# A minibinder for a hydrophobic loop on a predicted nucleotidyltransferase

An exposed loop of leucine, proline and tryptophan offers a binder nonpolar surface to bury, but when charged residues border it, the binder must cover the loop without stranding those charges. This was the problem posed by a site on a predicted nucleotidyltransferase from Pseudomonadota.

Target sequence: MESSTLYGIPRPAWAKILEVLEQQPKIQGIRLFGSRAKGNFRPGSDIDLCIDAEALSLSEKFALETALDDLLLPWKVDLAVWQMIDQPALKEHIERVGIELDKNGDRFIF

Starting minibinder, 82 residues: SKELEKIYKLRKEIESYFAKLKNVKDPKIKKILEKLKPEYRTLSFFVYMYDLSEEEEKSIKKALRIILSILIIIAIIVAPQQ

Predicted starting complex, target first:
Amino acid sequence: MESSTLYGIPRPAWAKILEVLEQQPKIQGIRLFGSRAKGNFRPGSDIDLCIDAEALSLSEKFALETALDDLLLPWKVDLAVWQMIDQPALKEHIERVGIELDKNGDRFIF
Amino acid sequence: SKELEKIYKLRKEIESYFAKLKNVKDPKIKKILEKLKPEYRTLSFFVYMYDLSEEEEKSIKKALRIILSILIIIAIIVAPQQ
């Protein structure tokens, strides 16, 4: 694990993403999935995040997506909400490869 | 390096102007802003991801100053319309 990047993303960029997600108290968990979680990403690959937020509304999801887009990061943050996923294959993928980002904090806290 | 610090300062200023101009209604200005964003994101990617040579730092700084200048001009243009 490189000290300057985590899953191919620089730590200052992670800090901006996590700061946005921390503004939403309904988020109870954050998992990385997709190519970065599997280790087969390219430098420009999307950042695929799944949040655990049972009571989150659709309008609150859109507000999070807007706030993430407003960061003007060079990577697209693809936000999924665990409780809104209705495709079993996607849920199985996240369960199998998902990496929790919120429990200890030391991996992403700056 | 001093050049890299100037680049970081320019990035903060540019992002501040994009935030200030987020709700501009003029469609011609909105089109300009939407065209500048991908250019900024590309430069930002290089700054985030690479150890830049001196020549690359100077080139990126020049490109960022051009973007900032355009944003400042837009901010001046829209300010009297409030």

All structures and effects described here were predicted by computation, and none was tested in the laboratory.

## The binding face and its supporting helices

The target's L72, L73, P74 and W75 formed the middle of the site. Binder helix 2 lay against this loop, with F45, Y48 and M49 around target W75, and K37, Y40 and R41 around target L72. Binder F18 reached L72 from helix 1. At the rim, binder E15 and K22 formed salt bridges with target K16 and D70, respectively. Each candidate was made from the working design, the best so far, and compared with it.

The first candidate, K62A, had higher predicted affinity. Neither lysine nor alanine at this helix 3 position made lasting contact with the target, so the contacts did not explain the gain, although alanine may have steadied the helix. K62A entered the working design.

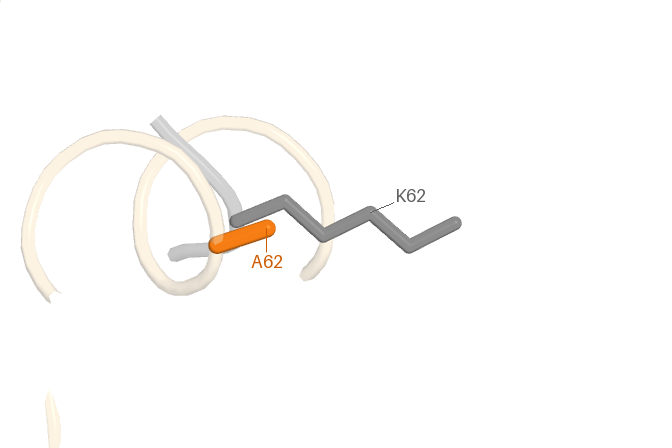
K62A, with the old side chain in gray and the new in orange; target residues, blue in the close-ups, were too distant to draw here. Throughout, dashed lines are the polar contacts of just the one model drawn; a bond that most other predictions lack is treated as absent in the text.

With E15K/K22L/Y48F, predicted affinity was far lower, and the binder could not be placed reliably on the target. E15K put a positive charge opposite target K16, while K22L removed the partner of target D70. Y48F kept the ring that had rested on target P10, A13 and L73 through W75, but removed its hydroxyl. Losing the rim salt bridges was a plausible cause, though the three effects could not be separated.

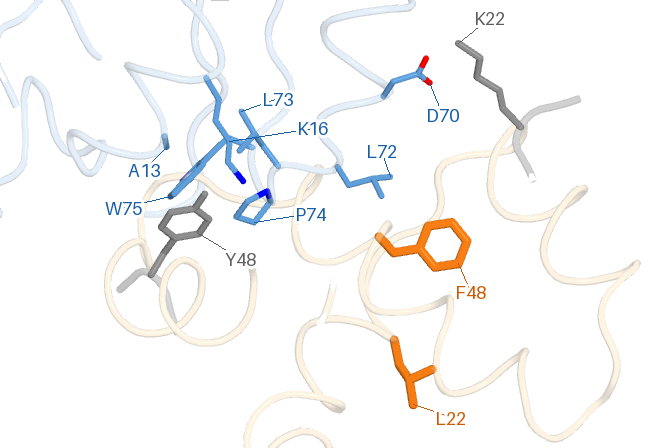
Y48F and K22L, laid onto the earlier design's pose, near target K16, D70 and L72 through W75.

E15K/Y40E/F45M also gave much lower predicted affinity, with no dependable binding geometry. Besides reversing the charge at binder position 15, it set a carboxylate where a ring had covered target L72, and a flexible methionine where another ring had met target P43, P74 and W75. Any of these could have been costly.

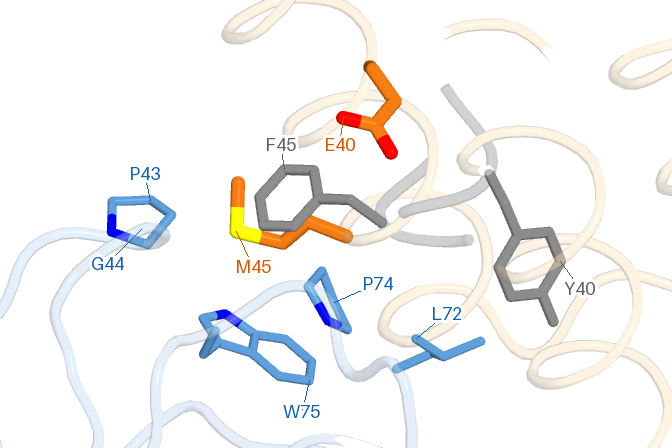
F45M and Y40E with target P43, G44, L72, P74 and W75.

The single substitution R41W lowered predicted affinity sharply and left the binder's position uncertain. In the working design, this helix 2 arginine lay along target L72 and L73 and now also formed a salt bridge with target D69. Arginine offers a nonpolar stem and a charged tip, which suits the border between a hydrophobic patch and an acid. Tryptophan lacked the charge and may also have been too broad to fit.

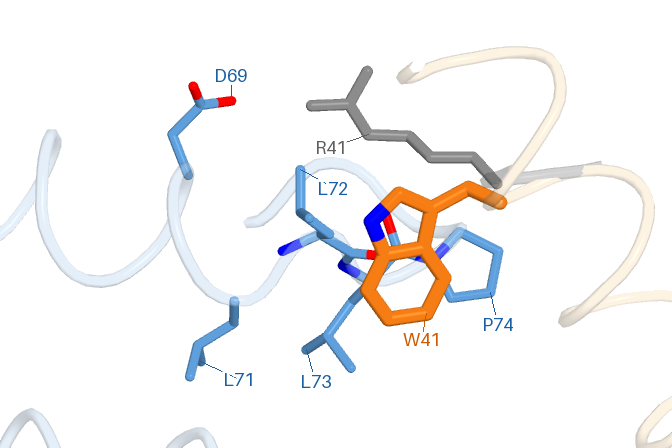
R41W, superimposed on the earlier design's pose, beside target D69 and L71 through P74.

## The rim and the scaffold behind the interface

Predicted affinity rose with P38A/E57A. Neither position, in helices 2 and 3 respectively, engaged the target before or after. Proline cannot donate a backbone hydrogen bond, so replacing P38 may have regularized the helix carrying binder K37, Y40 and R41, but E57A could also have contributed. Both were kept.

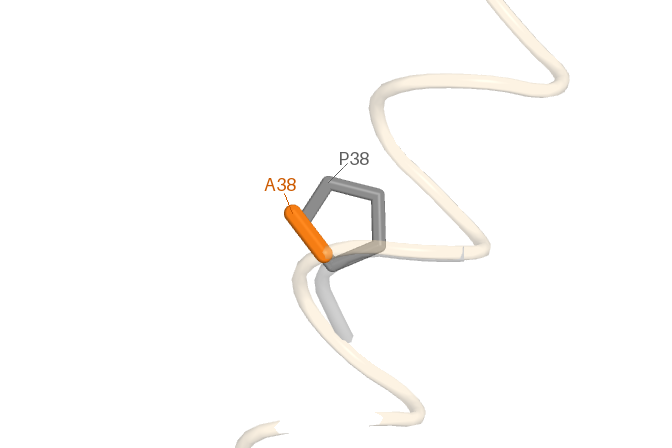
P38A, with no target residue near enough to show.

The candidate I7V/K35E/P80A had higher predicted affinity as well. It shortened a hydrophobic side chain in helix 1, reversed a charge in helix 2 and removed a proline near the end of helix 3. None of these residues held a contact with the target, leaving the source of the gain unclear. All three joined the working design.

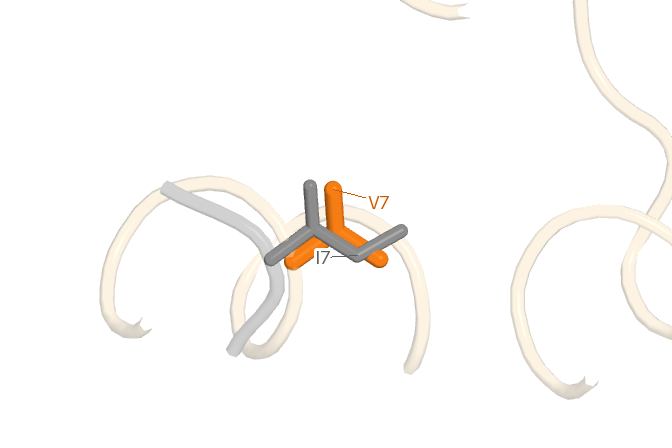
I7V, with no target residue within drawing range.

S53T left predicted affinity essentially unchanged. Threonine preserved the hydroxyl and added a methyl group at a binder loop position that stayed clear of the target. It was not retained.

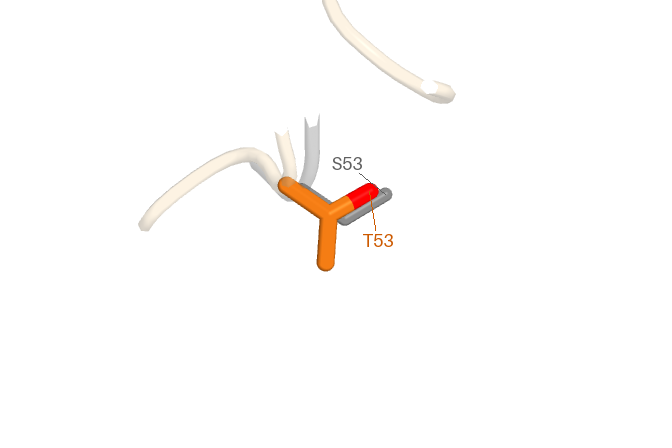
S53T, with no target residue close enough to appear.

For E15G, predicted affinity was lower. By this stage binder E15 only grazed target K16, L71 and L72, and its earlier salt bridge was no longer seen. Glycine gave up even these light contacts, and its flexibility may have loosened helix 1 a turn away from binder F18. The glutamate stayed.

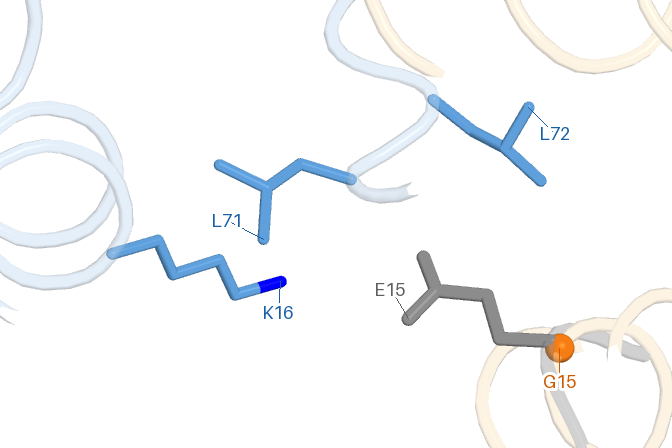
E15G beside target K16, L71 and L72.

K9Q made no appreciable difference to predicted affinity. It removed a positive charge from helix 1, but neither side chain had a steady partner on the target. The working design kept its lysine.

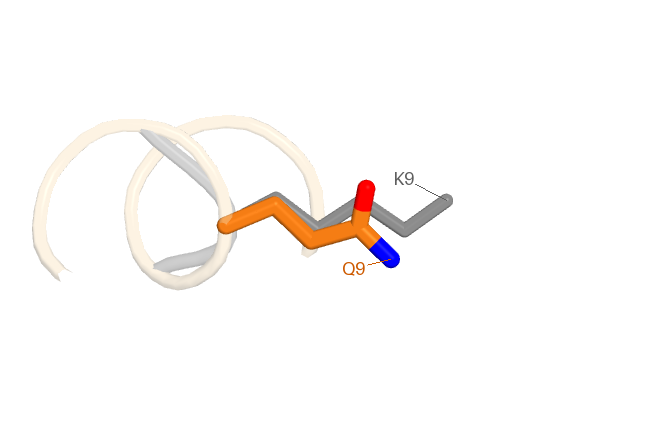
K9Q, with the target too distant to draw.

Pairing that substitution with another, as K9Q/E39L, again left predicted affinity about level. Although binder position 39 adjoined Y40 in helix 2, neither glutamate nor leucine there engaged the target, so the added nonpolar surface apparently had nothing to cover. Neither substitution was adopted.

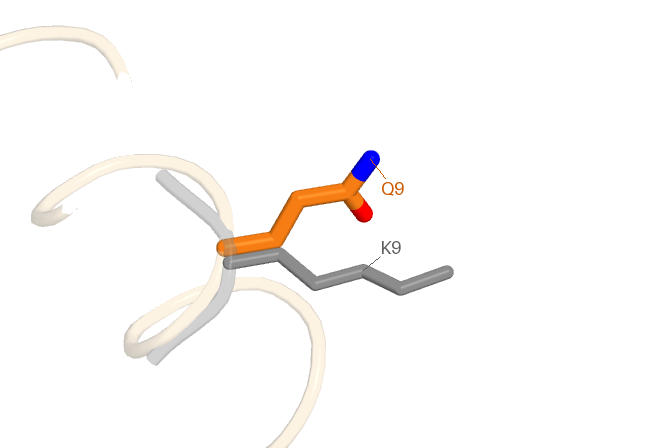
K9Q from the K9Q/E39L candidate, with no target residue in range.

Predicted affinity fell with K20Q/I76P, which was set aside. Both positions lay outside the interface, so lost contacts could not account for the result. Proline in helix 3 was the likelier cause, since it tends to break helices, whereas the glutamine placed in helix 1 usually suits them.

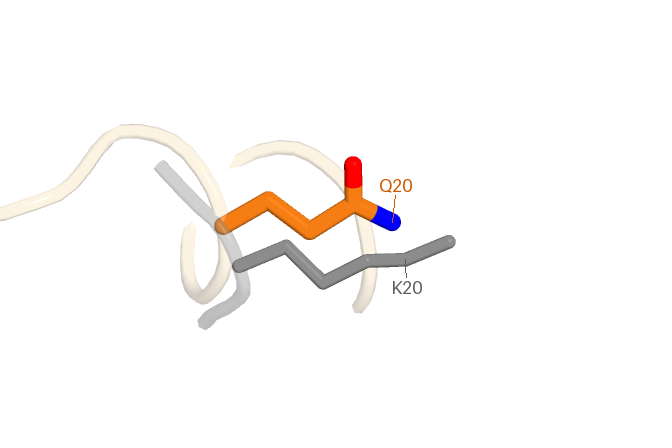
K20Q, with no target residue near enough to draw.

L4M/I72K brought a large drop in predicted affinity, although neither position made steady contact with the target. The exchange in helix 1 was conservative, but the one in helix 3 replaced a branched hydrophobic residue with a charged one. If binder I72 helped hold the helices together, lysine could have disturbed the binding face indirectly.

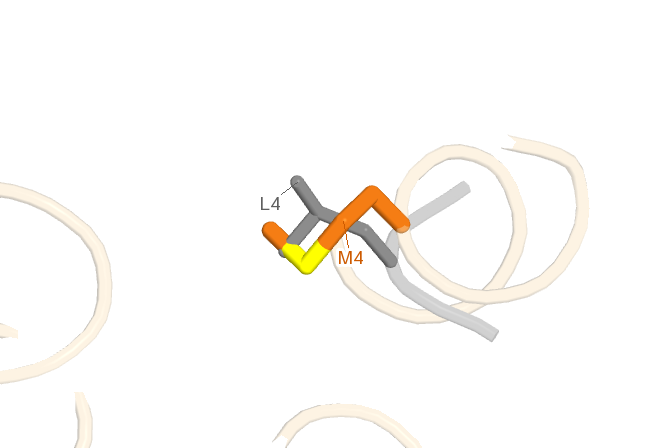
L4M, with no target residue close enough to include.

With V24T/K31A/R65K, predicted affinity stayed about the same. The substitutions added a hydroxyl in a loop, removed a charge from helix 2 and exchanged basic residues in helix 3. None formed or broke a lasting contact with the target, and none was carried forward.

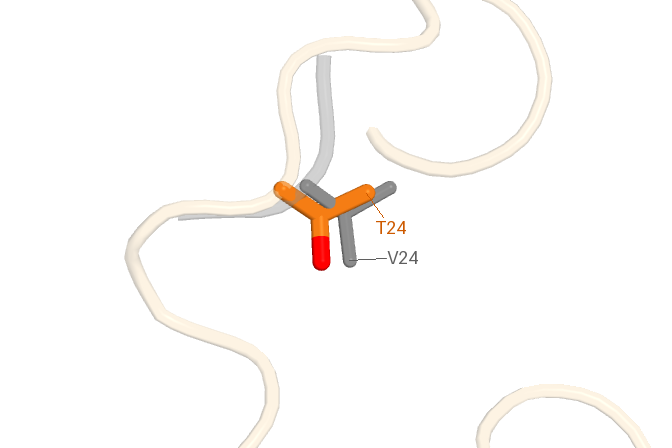
V24T, with the target outside drawing range.

## The side chains over the hydrophobic loop

S44A/F45Y/Y48E gave far lower predicted affinity and no well-defined complex. Binder S44 had only brushed target P74, while F45 had covered target P43, P74 and W75. Binder Y48 had spanned the nonpolar surface from target P10 to W75, and by now also made a hydrogen bond to target K16. Glutamate would have buried a charge against that surface, a likely penalty, although the hydroxyl lost at position 44 or gained at 45 may have mattered too.

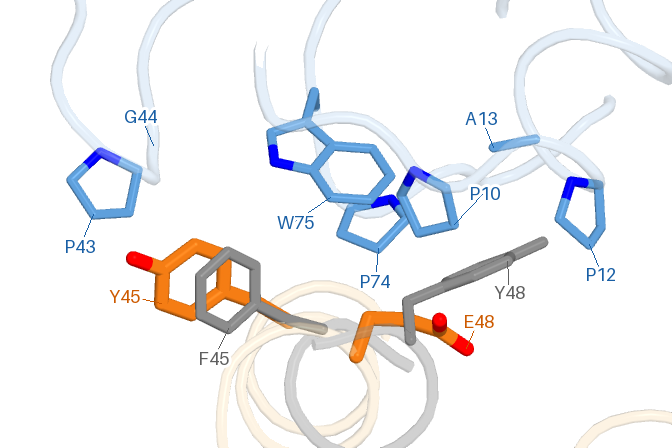
Y48E and F45Y among target P10, A13, P43, P74 and W75.

Predicted affinity was much lower for R41F/Y48L, whose placement on the target was unresolved. In the working design, R41 paired with target D69 and also donated a hydrogen bond to the backbone of target L73. Phenylalanine could do neither, and leucine at binder position 48 lacked both the flat ring and the hydroxyl that reached target K16. Hydrophobicity alone appeared insufficient for this pair of positions.

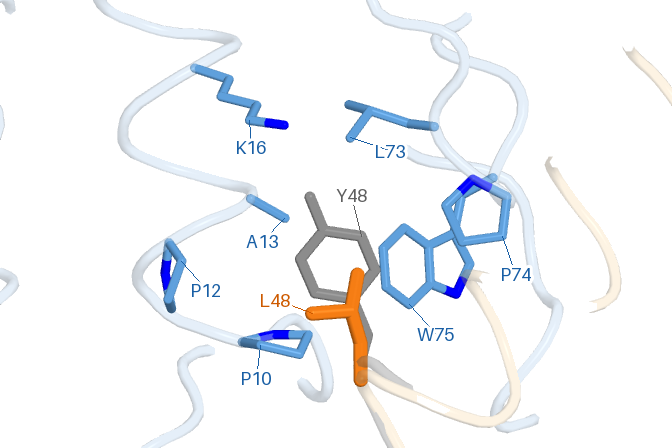
Y48L, overlaid on the earlier design's pose, with target P10, A13, K16 and L73 through W75.

On its own, F18W greatly lowered predicted affinity. The tryptophan in helix 1 still rested against target L72, as phenylalanine had, so the contacts did not reveal the cause. The larger indole may have crowded the binder side chains gathered around that leucine.

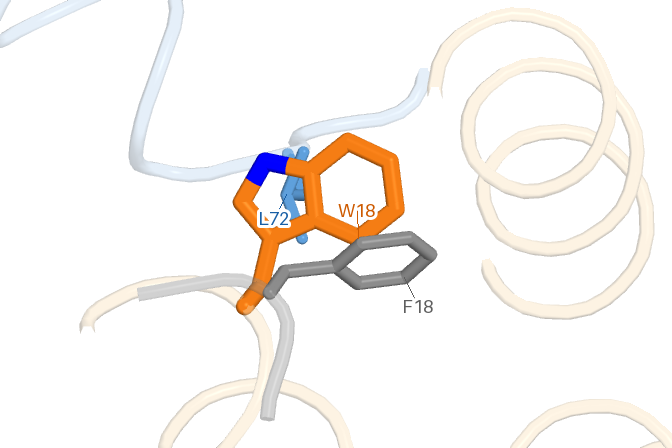
F18W against target L72.

The candidate E15D/F18Y/M49K had far lower predicted affinity, and no reliable bound arrangement emerged. It shortened the acid near target K16, added a hydroxyl to the ring on target L72, and put a charge where methionine had lain on target P10 and W75. Bringing polar groups into these nonpolar contacts was probably unfavorable, though no single substitution could be blamed.

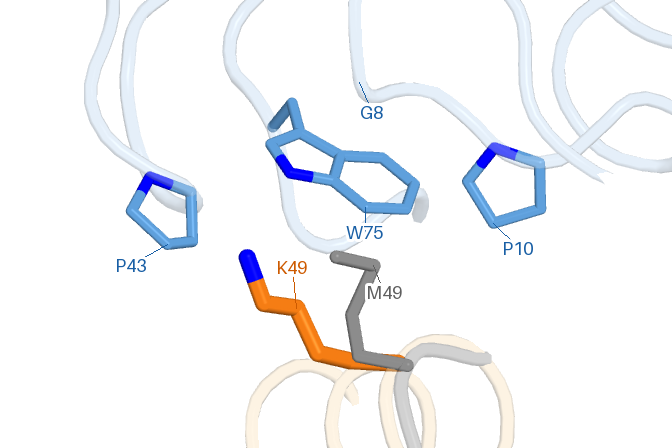
M49K, placed on the earlier design's pose, near target G8, P10, P43 and W75.

Y40F/R41Y/Y48I likewise lowered predicted affinity steeply, leaving the binding mode undetermined. Binder position 40 kept a ring suited to target L72, but tyrosine at 41 could not form the salt bridge to target D69. Isoleucine at 48 could not hydrogen bond to target K16 and probably covered less of the loop. The working design stood unchanged.

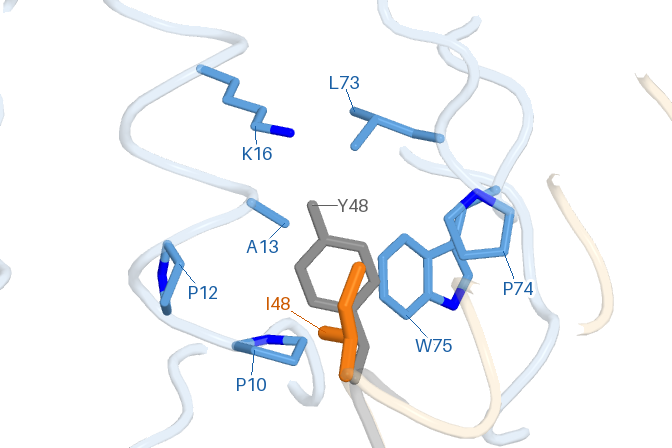
Y48I, laid onto the earlier design's pose, with target P10, A13, K16 and L73 through W75.

## The interface as a whole

The best design carried I7V/K35E/P38A/E57A/K62A/P80A, and its predicted affinity was far higher than that of the starting design. Its interface was modelled with confidence. All six substitutions lay outside the contact surface, which suggested that they acted through the binder's own structure.

Final sequence: SKELEKVYKLRKEIESYFAKLKNVKDPKIKKILEELKAEYRTLSFFVYMYDLSEEEAKSIKAALRIILSILIIIAIIVAAQQ

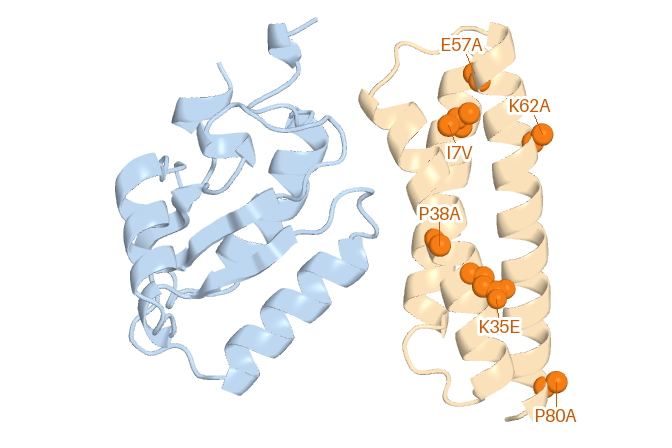
The whole final complex, with the target in pale blue, the binder in pale orange and the side chains that differ from the start as orange spheres.

The predictions favored a binder that covered the hydrophobic loop and supplied polar partners at its edges. The clearest evidence, from single substitutions, supported phenylalanine at binder position 18, against target L72, and arginine at 41, reaching target D69 and the L73 backbone. Tryptophan was strongly disfavored at both.

The favored face also kept aromatic Y40, F45 and Y48 and nonpolar M49 on the target's hydrophobic surface, with the Y48 hydroxyl meeting target K16 and binder K22 pairing with target D70. These residues were changed only in combinations, so their individual importance was less certain, and binder K37, on target L72, was never varied. The predictions argued against new charges on the nonpolar contacts, glycine at binder position 15 and, more tentatively, proline or lysine in place of helix 3 isoleucines. They favored preserving the contact residues and adjusting the scaffold around them, chiefly with helix-forming alanine.